The binder covers a broad patch of a GCN5-like N-acetyltransferase from Natronorubrum tibetense: the first strand, a neighbouring strand with the loop that follows it, and one face of a helix. Nothing here was measured in a lab; structures are predicted, and each effect is called from a computed interface score.

The target: MVGHAVLIPYDDIGELATFVRPAYQAAGVSTHLIRGLLGHGVANGIDHVWLTVSRTNCIAMNLYRSAGFETTAHDRGEHEMERSL

The starting design, a 93-residue minibinder: MKHAIAIIYGDGILDFLVLYEKEIFGKKVLFADLEKYDVKTGKFYNPGMVITKEEAKVLLEHIEETEKYASNLSPRVKEAIEKIKNFFKEILQ

Predicted complex (target, then binder):
């Protein structure tokens, strides 16, 4: 098992988090996890996804940007990122 | 409430574990459906509704080993992960 991600629904909004081993953080693995979860979110009535990520986690931030997320806020070294579905 | 987990193995198969609560006789009970997604074919398939003890053990070990690689550990994410771990621990009893 290489990694996992969760999508936690709250009404029509979902919160995303990823848990991928460093050796497998190549764009292909994490991208498949995110795309799969976003597709699942669409099918289940989620319109909007948000997440928080440490500003020092450059790999995760780049991954989320490539998946269509944009930074919308930051506080104490954390970025909030969002995208519409 | 439904929680969705996507888990990838090194063989291009994703496990989508969909956790949901049902209220039965005034108690909230947690259920899981397992769907699989084949990255090569782009198809979902559902091998069954029941997670075996062997699968639960592998998933629990993975979740415990990879928590330190979390991109986000907000209170909501932490609570969800604990519910998921407890669900698997109940299966393993």
């Amino acid at each position: 098992m290489v990694g996992h991600a969760v999508l936690i629904p709250y009404d029509d909004i979902g919160e995303l988090a990823t848990f991928v081993r460093p050796a497998y953080q190549a764009a292909g693995v994490s991208t498949h996890l995110i795309r799969g979860l976003l597709g699942h979110g669409v099918a289940n009535g989620i319109d909007h996804v948000w997440l928080t990520v440490s500003r020092t986690n450059c790999i995760a931030m780049n991954l989320y940007r490539s998946a269509g997320f944009e930074t919308t806020a930051h506080d104490r070294g954390e970025h909030e990122m969002e995208r519409s579905l | 409430m439904k929680h969705a987990i996507a888990i990838i193995y090194g063989d291009g198969i994703l496990d989508f574990l969909v956790l949901y609560e049902k209220e039965i006789f005034g108690k909230k009970v947690l259920f899981a459906d397992l769907e699989k997604y084949d990255v090569k074919t782009g198809k979902f398939y559902n091998p069954g509704m029941v997670i075996t003890k062997e699968e639960a053990k592998v998933l629990l070990e993975h979740i415990e080993e990879t928590e330190k690689y979390a991109s986000n550990l907000s209170p909501r994410v932490k609570e969800a992960i604990e519910k998921i771990k407890n669900f698997f621990k109940e299966i393993l009893q």

The binder's first strand pairs with the target's, its sheet rests against the target helix, and its own helices and connecting loop reach the region around target F19. Each variant is compared with the parent sequence, meaning the best design so far. All substitutions are in the binder.

## Positions 1 and 66

What does M1→Q + T66→Y do? It is predicted to improve binding, and becomes the parent sequence.

T66, in the first helix, hydrogen-bonded to target H4 and lay against R21. Tyrosine reaches further, touching target V2, G3, F19 and R21 and hydrogen-bonding to the backbone of target M1. The binder's M1 only brushed target P9, and glutamine finds no steady partner, so the ring is the likelier source of the gain.

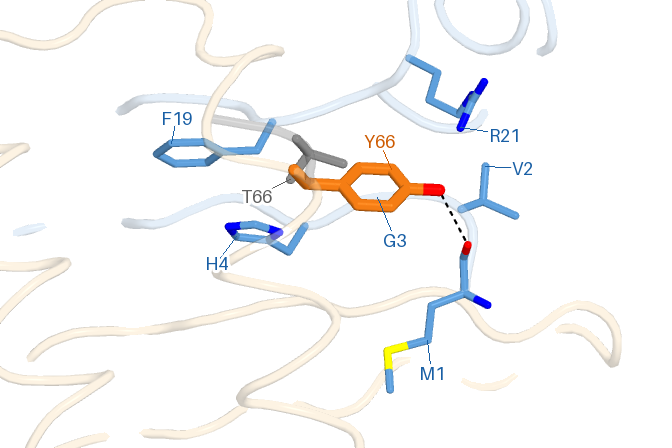
T66→Y beside target M1, V2, G3, H4, F19 and R21, with the old side chain gray, the new one orange and target residues blue. Only one of the repeated predictions is pictured each time, with dashes for its possible hydrogen bonds; the discussion ignores those that don't recur across predictions.

## Positions 59 and 69

How does L59→F + Y69→N fare? Predicted binding is far weaker.

L59 sat against target M1, while Y69, in the loop between the helices, lay across target F19, V20, R21 and P22. The variant yields no reliable pose. Asparagine probably cannot cover what the ring did, though phenylalanine may also crowd position 59.

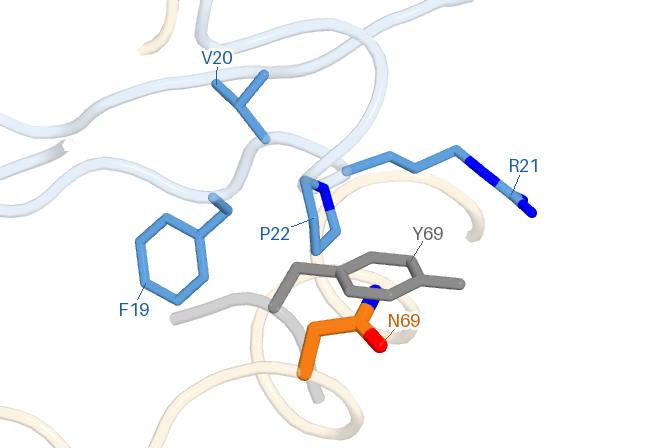
Y69→N overlaid on the parent's pose, with target F19, V20, R21 and P22.

## Positions 6 and 62

What about A6→P + H62→D? This variant is expected to be a much weaker binder, and cannot be placed with confidence.

A6 paired backbone to backbone with target A5. Proline lacks the amide hydrogen used in strand pairing, making it a natural suspect. H62, in the first helix, touched target M1 and G3 and hydrogen-bonded to H4, but its share of the loss cannot be separated here.

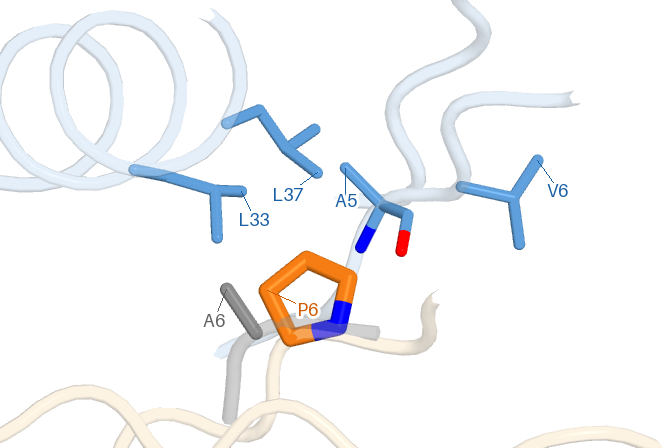
A6→P with target A5, V6, L33 and L37.

## Positions 1 and 6

Does Q1→L + A6→V make a difference? Predicted binding is about the same, so the parent stays.

Neither residue at position 1 holds a steady contact. Valine at 6 only grazes target A5 and V6, and alanine's backbone bond no longer registers. Valine generally suits strands, which may explain why it is tolerated.

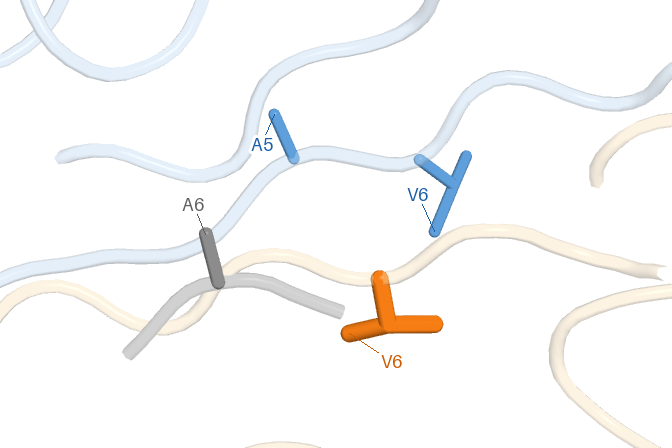
A6→V near target A5 and V6, with the old binder overlaid on the new pose.

## Positions 16 and 65

What follows from F16→R + E65→Q? The pair is predicted to impair binding severely, leaving no trustworthy pose.

F16, on the second strand, rested on G36 and H40 of the target helix. Glycine leaves a flat patch that suits a ring and probably not a flexible, charged arginine. E65 had only a glancing contact with target R21, so it seems the smaller loss.

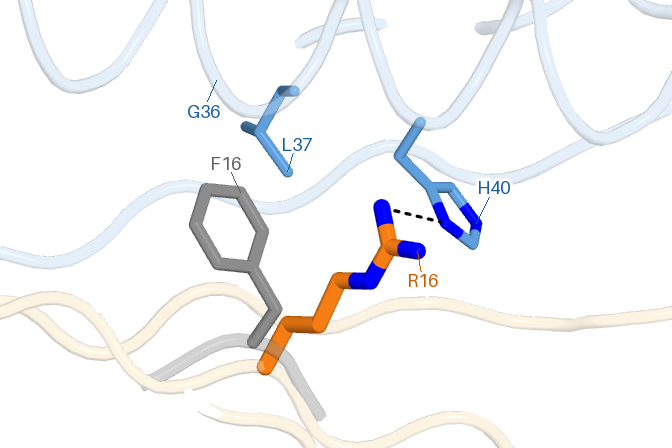
F16→R with target G36, L37 and H40.

## Positions 66 and 67

How does Y66→R + E67→D compare? It is inferior by the score, and its pose is uncertain.

Y66 bridged the start of the target chain and target F19 and R21. Arginine gives up that ring and would bring a positive charge close to target R21. E67 merely skimmed target F19, although aspartate, a poorer helix former, could also contribute.

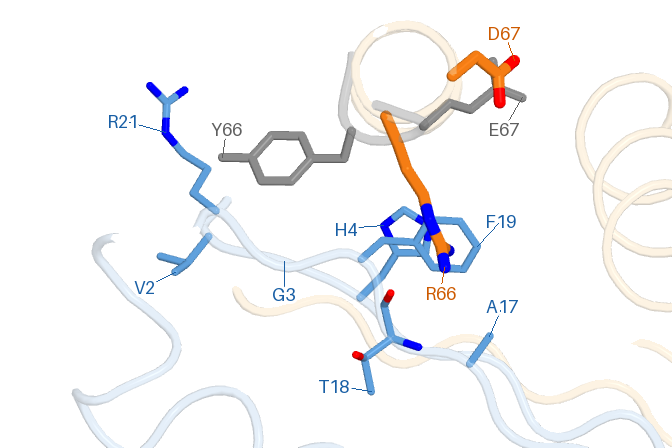
Y66→R + E67→D overlaid on the parent's pose, with target V2, G3, H4, A17, T18, F19 and R21.

## Positions 14 and 74

What happens with L14→N + S74→N? Predicted binding is much weaker, with no dependable pose.

L14, on the second strand, met target H32, and S74, just before the second helix, hydrogen-bonded to target E15. Asparagine removes hydrophobic surface at the first site and may misplace the hydrogen-bonding group at the second. Either could be responsible.

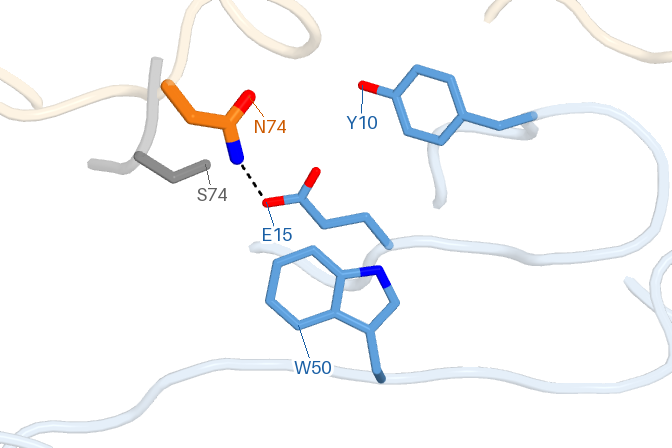
S74→N with target Y10, E15 and W50.

## Positions 1 and 58

Does Q1→D + V58→I shift the prediction? The score is essentially level, and neither substitution is kept.

Aspartate just brushes target P9, and isoleucine in the first helix touches target M1 as lightly as valine did. Binder A4 and V18 gain contact with target H40, and L14 with target L33, without evident benefit. Both edited positions appear peripheral.

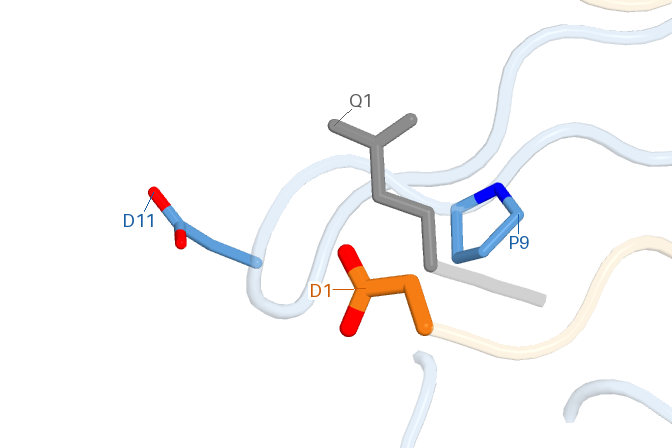
Q1→D with target P9 and D11.

## Positions 3 and 8

What comes of H3→E + I8→D, both in the first strand? It is expected to be a far stronger binder, and takes over as parent.

Glutamate settles against target I8, which histidine only grazed. At position 8, isoleucine paired with the backbone of target G3 and touched V29 and L33. Aspartate pairs with both target V2 and G3 and touches V2 and L33. Binder A4, I5 and L14 also gain contacts. Better strand pairing may outweigh the lost hydrophobic bulk, but neither substitution is tested alone.

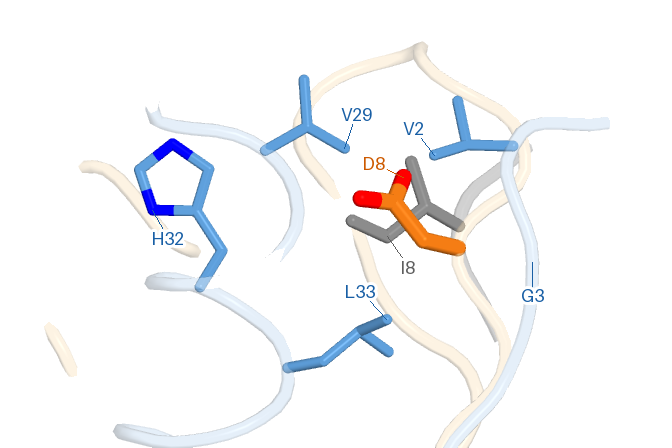
I8→D with target V2, G3, V29, H32 and L33.

## Positions 7 and 37

Where does I7→Y + Y37→H lead? Predicted binding is far weaker, and no convincing complex emerges.

I7 lightly touched target M1, G3, H4 and L33 from within the paired strand, where tyrosine may be too large. Y37, on the third strand, covered target G36, and histidine offers a smaller, more polar ring.

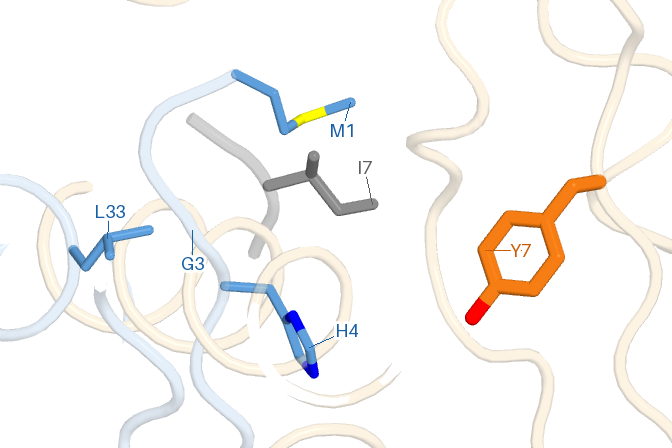
I7→Y overlaid on the parent's pose, with target M1, G3, H4 and L33.

## Positions 3 and 14

What is the effect of E3→S + L14→F? It is predicted to impair binding.

Serine only skims target L7, I8 and P9, whereas glutamate sat firmly against I8. Phenylalanine keeps leucine's partners, target H32 and L33, but binder Y37 and F44 lose target G36, and I63 loses target H4. The larger ring may nudge the sheet off the helix. New contacts from binder Q1 and I7 do not make up the difference.

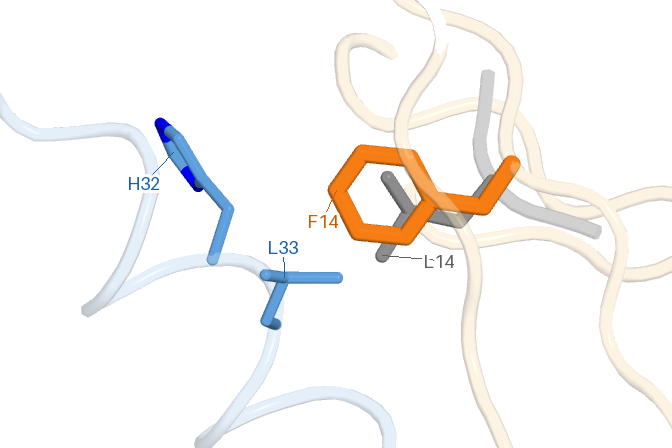
L14→F with target H32 and L33.

## Positions 67 and 69

How does E67→K + Y69→F turn out? It is far inferior by the score.

Y69 spanned target F19 through P22 and hydrogen-bonded to R21. Phenylalanine lacks only the hydroxyl, yet holds no steady contact, and lysine loses E67's slight touch on target F19. Binder Y66 also loses its bond to target M1. The hydroxyl may anchor this loop, though the charge reversal near target R21 could matter too.

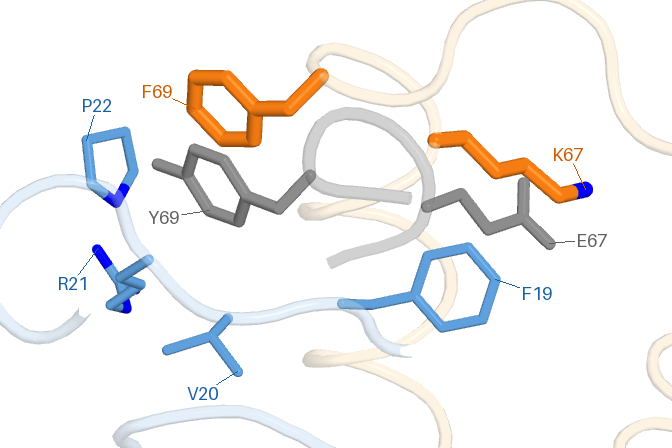
Y69→F + E67→K with target F19, V20, R21 and P22.

## Positions 6 and 76

What does A6→Y + R76→F bring? The variant is expected to be a much weaker binder, with no reliable pose.

A6 paired with target A5 and faced L37, a space that accepted valine but is probably too tight for tyrosine. R76, in the second helix, touched target Y10 and formed a salt bridge with E15, which phenylalanine cannot do.

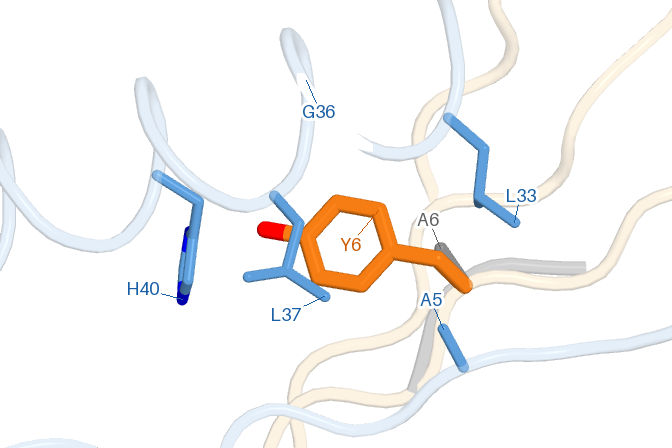
A6→Y with target A5, L33, G36, L37 and H40.

## Positions 39 and 44

How about V39→A + F44→M? Predicted binding is weaker.

Alanine, in a loop, retains valine's contact with target H32. F44, on the fourth strand, lay on target G36 and H40, but methionine finds no lasting partner. That points to the loss of a flat ring against the helix, although binder Y69 also loses its hydrogen bond to target R21.

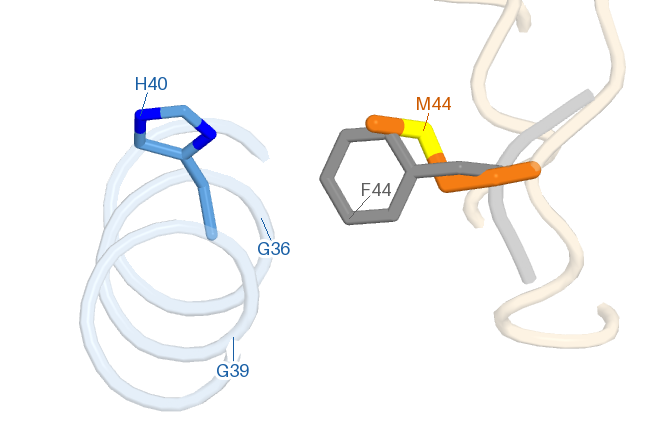
F44→M with target G36, G39 and H40.

## Positions 62 and 84

What results from H62→D + I84→A? It is superior by the score and becomes the new parent.

Aspartate keeps only target M1, giving up histidine's contacts with G3 and H4. Alanine, in the second helix, drops a faint contact with target V6. These local losses do not explain the gain. Further away, binder Q1 and E3 now meet target P9, and Q1 hydrogen-bonds to the backbone of target D11. Since H62→D is tolerated here, proline looks more likely to have caused the drop with A6→P + H62→D.

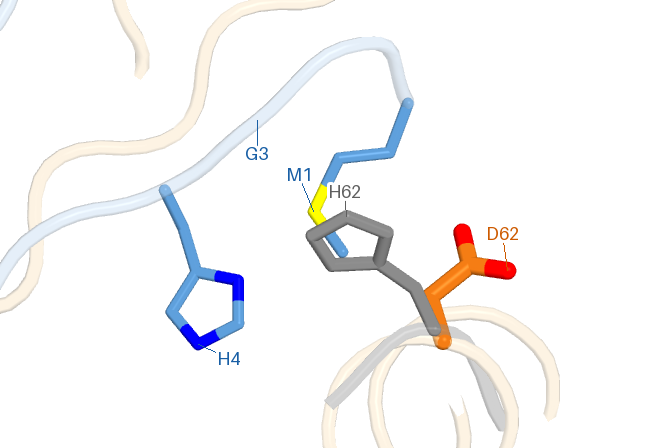
H62→D with target M1, G3 and H4.

## Positions 71 and 72

What changes with S71→N + N72→A, in the loop between the helices? Predicted binding is about unchanged, and the parent is retained.

Asparagine at 71 preserves serine's backbone pairing with target T18 and its bond to Y64, while also reaching target N57 and V53. Alanine at 72 gives up hydrogen bonds to the backbone of target L16 and T52 and simply rests on T52. The gains and losses may cancel.

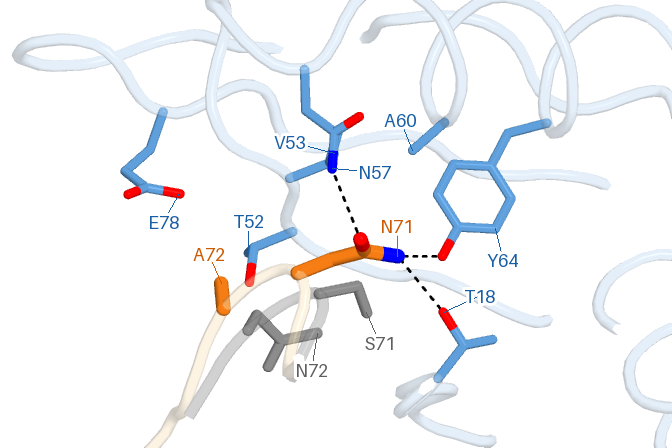
S71→N + N72→A with target T18, T52, V53, N57, A60, Y64 and E78.

## Positions 8 and 80

What does D8→N + A80→V do? It is predicted to improve binding, and both substitutions are kept.

Asparagine maintains the pairing with target V2 and G3 and the contacts with V29 and L33. It adds a hydrogen bond to the backbone of target V29, which its amide can donate and a charged aspartate cannot. In the second helix, valine extends alanine's contact with target I8 to V6 as well. Both changes plausibly help.

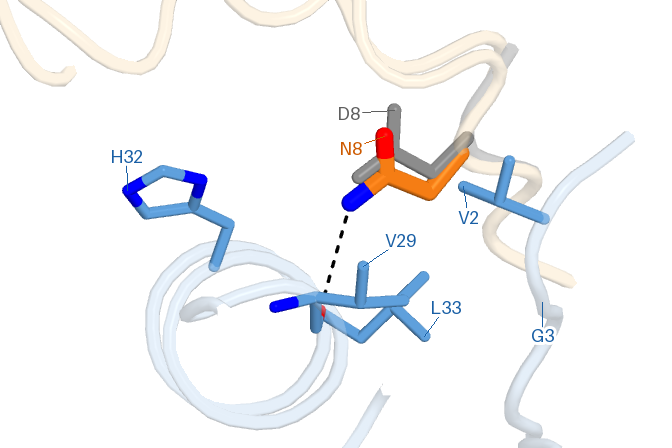
D8→N with target V2, G3, V29, H32 and L33.

## What the target wants

This last variant is the best overall, with a confident modelled interface and far stronger predicted binding than the start. It carries M1→Q + H3→E + I8→N + H62→D + T66→Y + A80→V + I84→A.

The final sequence: QKEAIAINYGDGILDFLVLYEKEIFGKKVLFADLEKYDVKTGKFYNPGMVITKEEAKVLLEDIEEYEKYASNLSPRVKEVIEKAKNFFKEILQ

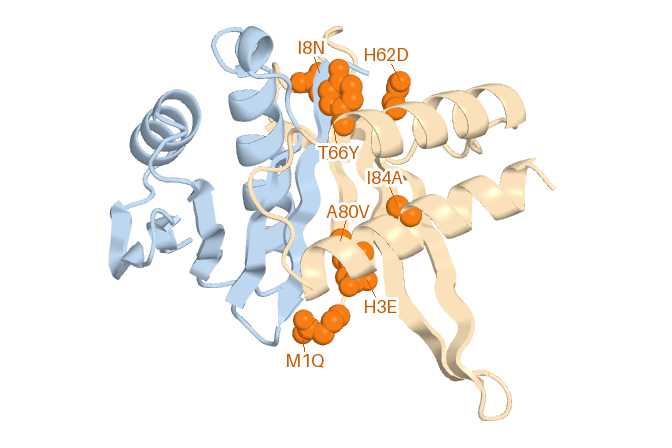
The final complex, with the target pale blue, the binder pale orange and side chains that differ from the start as orange spheres.

The predictions favor a binder strand that pairs with the target's first strand through binder positions 4, 6 and 8. Position 6 should stay small, and position 8 does well with asparagine. Glutamate at 3 and isoleucine at 7 accompany the best results.

Against the target helix, they favor leucine at binder position 14 and aromatic rings at 16, 37 and 44 over target G36 and H40. Around target F19 and R21, they favor tyrosines at 66 and 69, offering both a ring and a hydroxyl. Binder S74 and R76 supply polar partners for target E15, and V80 a modest hydrophobic one for target V6 and I8. Positions 1 and 58 look permissive, as does the pair at 71 and 72.

Substitutions were always paired, so single-residue preferences remain inferences. With that caveat, the predictions argue against proline or bulky rings at binder positions 6 and 7, against replacing the interface aromatics, and against removing the partners of target E15.